# Nanobody recognition of fructose-6-phosphate aldolase

The target is fructose-6-phosphate aldolase from Bacteroidia.

Target sequence: MYLLKVKGTSNLPDFVQLRDENMKLLAYFTPGNAEKSLVTYGFKRSKRKKLMKEIPSLDYGILTKIQTR

Starting nanobody, numbered sequentially along the chain: QVQLVESGGGVVQPGRSLRLSCAASGSIFGISDMGWYRQAPGKQRELVASIIVVGGITNYADSVKGRFTISRDNSKNTMYLQMNSLKPEDTAVYYCYAVVLLSPGFVPGGHEDYWGQGTQVTVSS

All structures and binding changes described here are computational predictions, not measurements.

1. Variant p.Ser32Arg/p.Gly55Thr/p.Gly105Phe has lower predicted affinity than the starting design. The three small residues, one in each CDR, originally graze the target, with Ser32 near target Gln17, Arg19 and Leu25. Their larger replacements yield no reliable pose, so contacts cannot explain the loss.

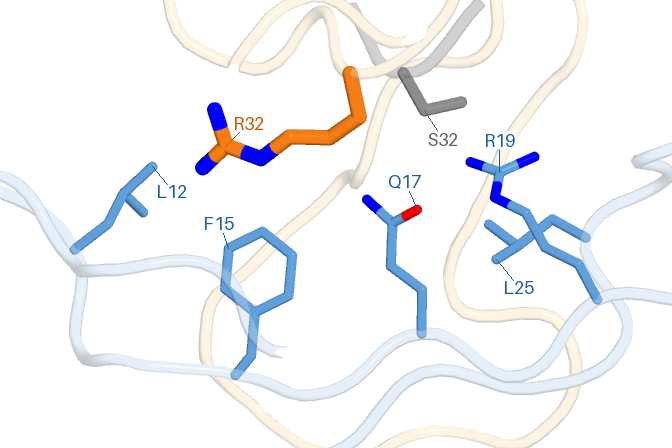
The p.Ser32Arg site, with the old side chain gray, the new one orange, and target Leu12, Phe15, Gln17, Arg19 and Leu25 blue. Each close-up shows one of several predicted models, with close polar atoms joined by dashes; the text counts only contacts that most of the models share.

2. The modelled outcome of p.Asp33Met/p.Gly105Pro is a less stable complex, and the starting design remains the current lead. Asp33 in CDR1 forms a salt bridge with target Arg19, which neutral methionine cannot reproduce. That may be the cause, but the pose is uncertain and the CDR3 proline could contribute.

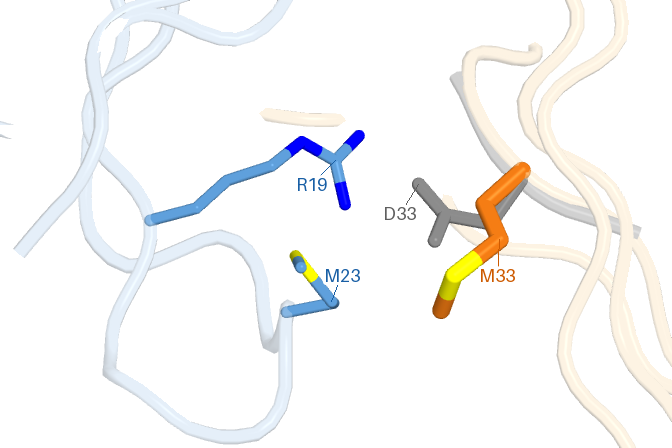
Mutation p.Asp33Met, laid onto the earlier pose beside target Arg19 and Met23.

3. The pair p.Ser103Asn/p.Gly110Ile is predicted to be affinity-enhancing and becomes the current lead. Both CDR3 positions keep their backbone hydrogen bonds to target Tyr28, and the asparagine side chain adds another. Binder Val107 also settles against target Asn33. Either mutation could account for the gain.

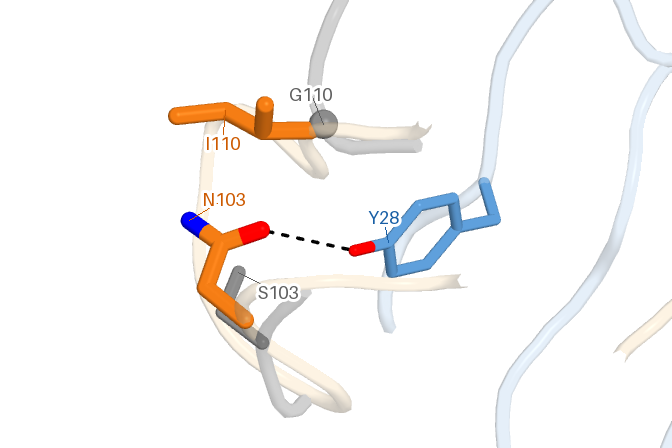
Mutations p.Ser103Asn/p.Gly110Ile beside target Tyr28.

4. Weaker binding is computed for p.Ser32Thr/p.Asn103Ser/p.Ile110Asp. Thr32 gains hydrogen bonds to target Gln17 and Arg19, but position 103 loses its side-chain bond to target Tyr28, and binder Val107 leaves target Asn33. The CDR3 losses appear to outweigh the CDR1 gain.

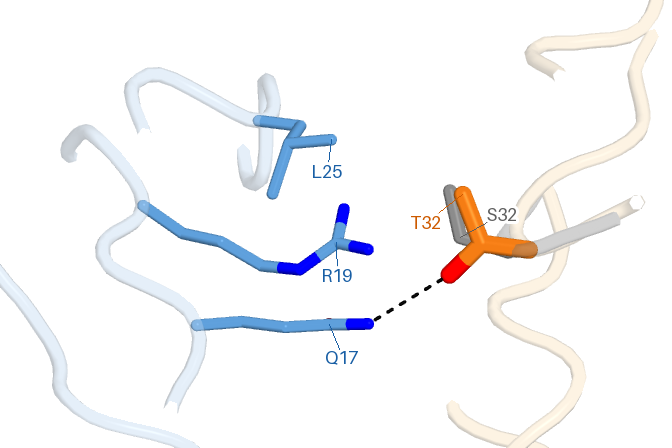
Mutation p.Ser32Thr with target Gln17, Arg19 and Leu25.

5. Variant p.Leu102Phe/p.His111Val has lower expected affinity than the current lead. In CDR3, Phe102 reaches target Leu12, while the shorter Val111 only brushes target Leu25, against which histidine packs. Binder Leu101 picks up that contact, but binder Asn103 loses both bonds to target Tyr28, a plausible cost.

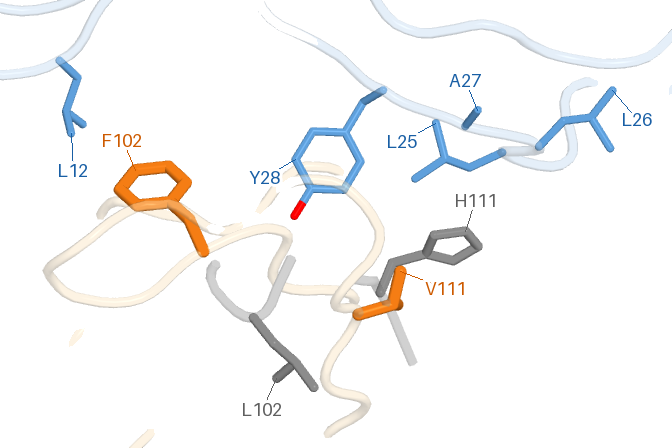
Mutations p.Leu102Phe/p.His111Val with target Leu12, Leu25 and Tyr28.

6. In the model, p.Leu101Phe/p.Val107Pro/p.His111Phe destabilizes the complex. All three CDR3 positions pack more widely, with Phe111 spreading from target Leu25 through Tyr28 and on to Tyr41. Binder Ile110 loses its backbone bond to target Tyr28, although binder Gly105 gains one. The contacts do not readily explain the decline.

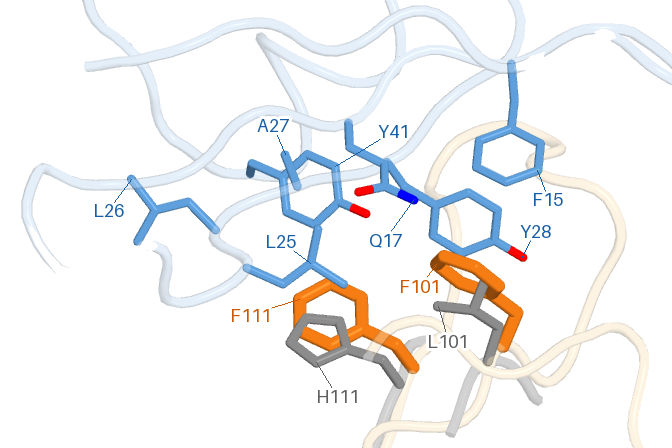
Mutations p.Leu101Phe/p.His111Phe with target Phe15, Gln17, Leu25, Tyr28 and Tyr41.

7. The prediction marks p.Gly55Ala/p.Leu101Ile as affinity-reducing. Ile101 retains packing on target Phe15 and Tyr28 and adds Leu25. In CDR2, Ala55 meets target Leu4 as binder Val54 loses it, suggesting that the added methyl group displaces an existing contact.

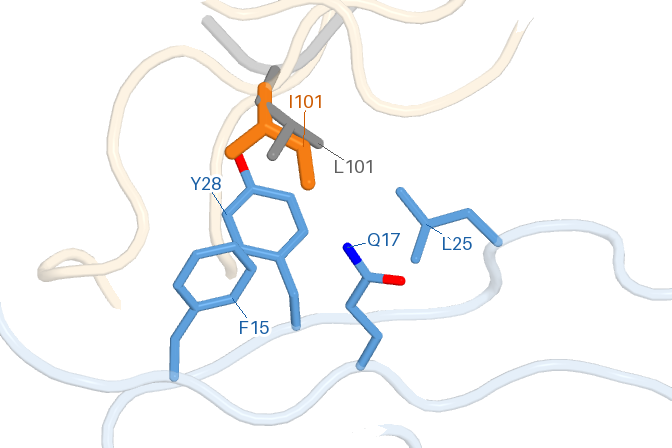
Mutation p.Leu101Ile among target Phe15, Gln17, Leu25 and Tyr28.

8. Much weaker binding is computed for p.Asp33Arg/p.Leu101Tyr. No dependable pose emerges. Arginine replaces the acidic partner of target Arg19 with a like charge, so repulsion is a reasonable inference, though tyrosine may also disturb the packing against target Phe15 and Tyr28.

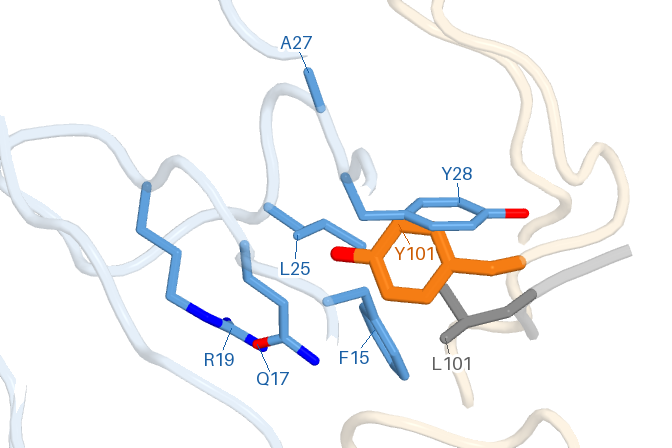
Mutation p.Leu101Tyr, laid onto the earlier pose near target Phe15, Gln17, Leu25 and Tyr28.

9. Variant p.Phe29Leu/p.Gly109Ser has predicted affinity similar to the current lead's and is not kept. Position 29 in CDR1 gives up a marginal contact with target Leu12. Ser109 in CDR3 packs against target Tyr28 and bonds to its backbone, where glycine only skims it, yet the pair brings no net gain.

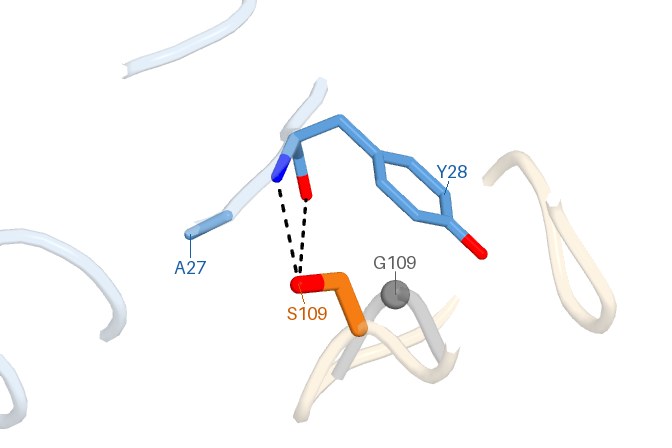
Mutation p.Gly109Ser beside target Ala27 and Tyr28.

10. The expected outcome of p.Leu101Tyr/p.Gly109Arg is a destabilized complex. Tyr101 rests on target Phe15 and Tyr28, as leucine does, and Arg109 adds packing on target Ala27 and Tyr28 and a bond to the latter's backbone. Binder Val107 loses target Asn33, perhaps because the bulkier residues shift CDR3.

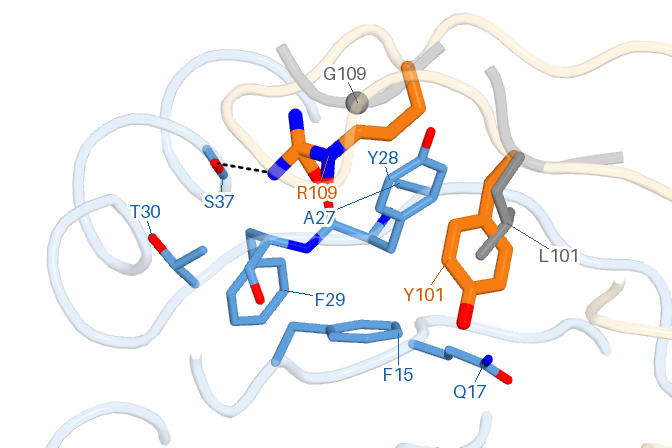
Mutations p.Leu101Tyr/p.Gly109Arg with target Phe15, Ala27 and Tyr28.

11. The pair p.Ile57Ala/p.Gly109Arg is modelled as affinity-reducing. Shortening Ile57 in CDR2 removes its hydrophobic packing on target Leu4 and Leu63, and Arg109 here finds no lasting partner. Binder Asn103 also loses its side-chain bond to target Tyr28, so both loops may share the cost.

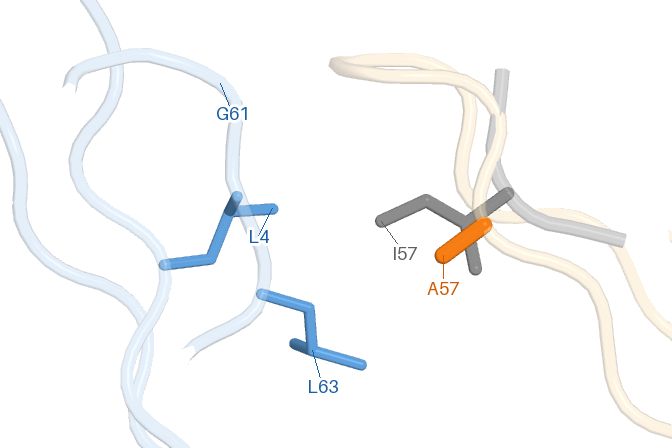
Mutation p.Ile57Ala with target Leu4, Gly61 and Leu63.

12. For p.Pro104Thr/p.Gly109His/p.Ile110Leu, computed binding is weaker. His109 gains a hydrogen bond to target Tyr41, while positions 104 and 110 meet target Tyr28 much as before. The penalty may be indirect: binder Asn103 loses its side-chain bond to target Tyr28, and binder Val107 parts from target Asn33.

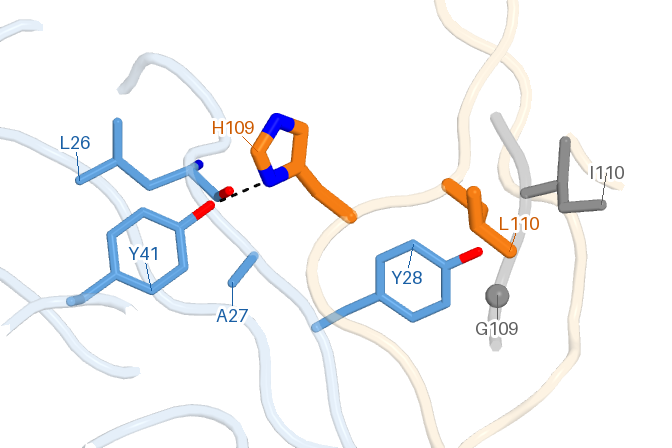
Mutations p.Gly109His/p.Ile110Leu near target Tyr28 and Tyr41, with the old binder laid onto the new pose.

13. Variant p.Ser32Glu/p.Val54Thr has higher predicted affinity and becomes the current lead. The longer Glu32 packs against and hydrogen-bonds to target Gln17, which serine scarcely reaches. Thr54, branched like valine, preserves packing on target Leu4 and Val6. Binder Leu47, Phe106 and Val107 gain contacts with target Asn22, Leu12 and Thr30, respectively. Neither mutation is tested alone.

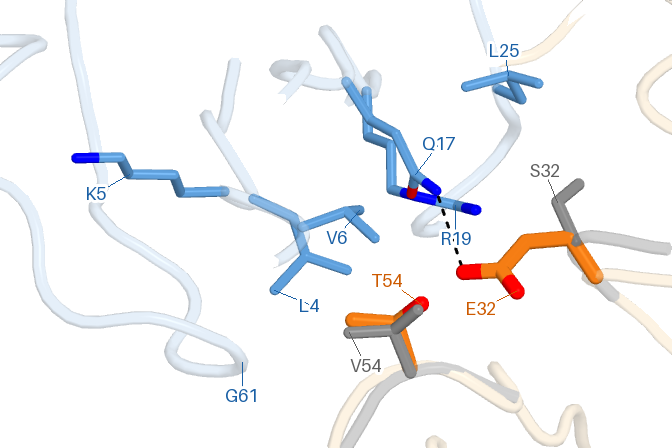
Mutations p.Ser32Glu/p.Val54Thr with target Leu4, Val6, Gln17 and Arg19.

14. In the model, p.Thr54Pro/p.Ile57Asn greatly destabilizes the complex. The original CDR2 residues cover target Leu4, Val6 and Leu63, and the variant cannot be placed with confidence. Proline may distort the loop, while polar asparagine probably suits this hydrophobic patch poorly.

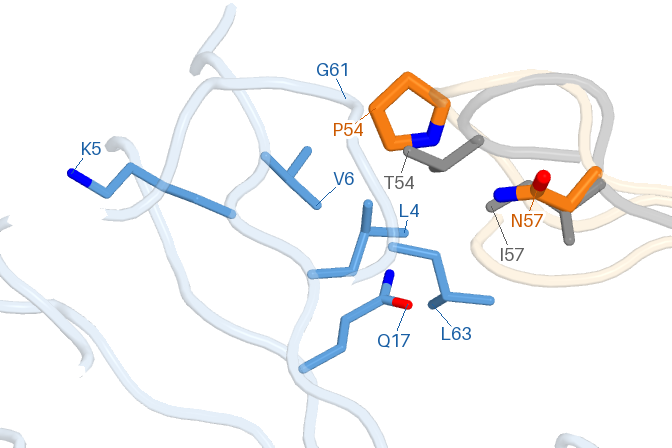
Mutations p.Thr54Pro/p.Ile57Asn with target Leu4, Val6 and Leu63.

15. The pair p.Asn103Ser/p.Ile110Asp is predicted to be strongly affinity-reducing. Asp110 keeps its backbone bond to target Tyr28, but position 103 loses both bonds to that residue, and binder Gly109 loses its backbone bond there too. The same pair occurs in variant 4, suggesting that it contributes to that decline as well.

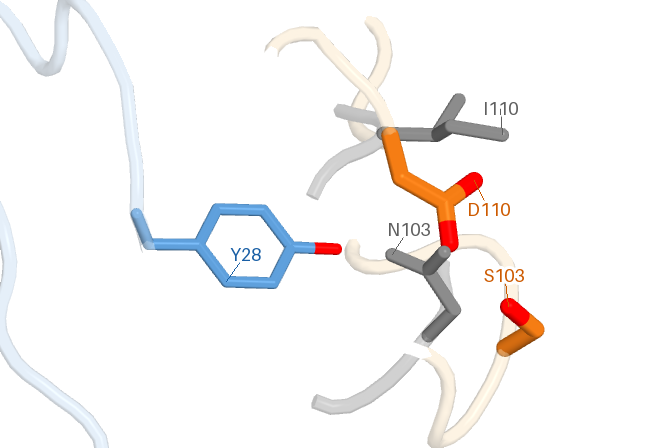
Mutations p.Asn103Ser/p.Ile110Asp beside target Tyr28.

16. Far weaker binding is computed for p.Ile52Leu/p.Asn103Thr. In the current lead, Ile52 of CDR2 lies against target Arg19 and Asn103 of CDR3 bonds to target Tyr28. Both mutations alter side-chain branching, which may spoil the fit, but without a trustworthy pose the cause stays open.

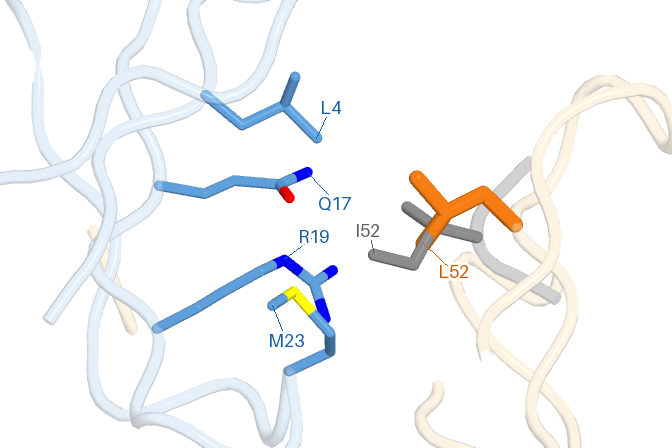
Mutation p.Ile52Leu, laid onto the earlier pose near target Leu4, Gln17, Arg19 and Met23.

17. Variant p.Ser50Gly/p.Gly55Ser has lower expected affinity than the current lead. In CDR2, position 50 loses a faint contact with target Met23, and Ser55 only grazes target Leu4 and Gly61. Binder Thr54 cedes target Leu4 to binder Ile52, recalling variant 7. A new salt bridge from binder Glu32 to target Arg19 apparently does not compensate.

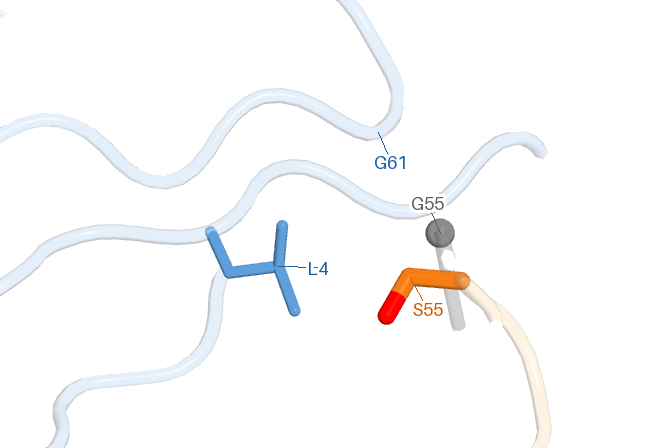
Mutation p.Gly55Ser beside target Leu4 and Gly61.

18. The modelled outcome of p.Gly105Tyr/p.Gly109Ser/p.Ile110Arg is a more stable complex, making it the current lead. Tyr105 turns glancing contacts into packing on target Pro13 and Thr30, and its backbone bonds to target Asn33. Ser109 nestles against target Ala27 and Tyr28, bonding to the Tyr28 backbone and to target Tyr41. Arg110 retains the backbone bond to target Tyr28. Together these seem to outweigh the losses, which include the side-chain bond of binder Asn103.

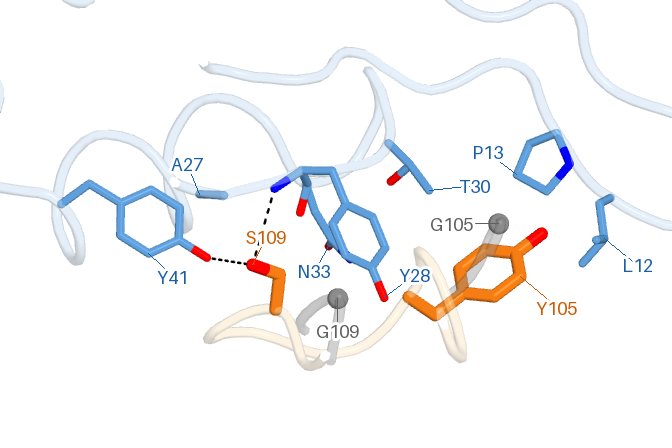
Mutations p.Gly105Tyr/p.Gly109Ser with target Pro13, Ala27, Tyr28, Thr30, Asn33 and Tyr41.

The best design overall is variant 18, which carries p.Ser32Glu/p.Val54Thr/p.Ser103Asn/p.Gly105Tyr/p.Gly109Ser/p.Gly110Arg relative to the start. Its predicted binding is far better than the starting design's, and its interface is modelled with confidence.

Final sequence: QVQLVESGGGVVQPGRSLRLSCAASGSIFGIEDMGWYRQAPGKQRELVASIIVTGGITNYADSVKGRFTISRDNSKNTMYLQMNSLKPEDTAVYYCYAVVLLNPYFVPSRHEDYWGQGTQVTVSS

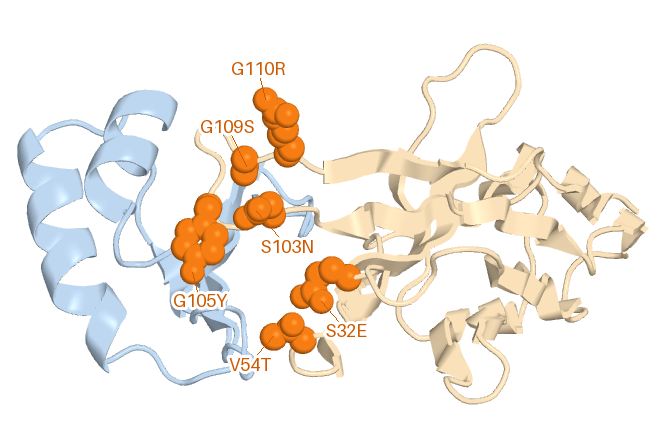
The whole final complex, with the target pale blue, the binder pale orange and side chains that differ from the start as orange spheres.

The predictions favor a binder whose CDR3 surrounds target Tyr28, with backbone hydrogen bonds from binder positions 102 and 110 and packing from Leu101 and Pro104. Around that core, the best combination has an aromatic residue at 105, a small hydroxyl-bearing residue at 109, asparagine at 103 and histidine at 111. In CDR1, they favor acidic side chains, with Asp33 paired with target Arg19 and Glu32 reaching target Gln17. In CDR2, they favor branched residues, with Ile52 against target Arg19 and Met23, and binder Thr54 and Ile57 over the target's Leu4, Val6 and Leu63 patch.

They disfavor variants that remove the binder's negative charge at 33, add a side chain at 55, put a small or polar residue at 57, replace Leu101 or His111, place arginine or histidine at 109, or pair Ser103 with Asp110. Every variant combines mutations, so preferences at single positions remain inferences. Added contacts often fail to improve predicted binding when existing ones are displaced.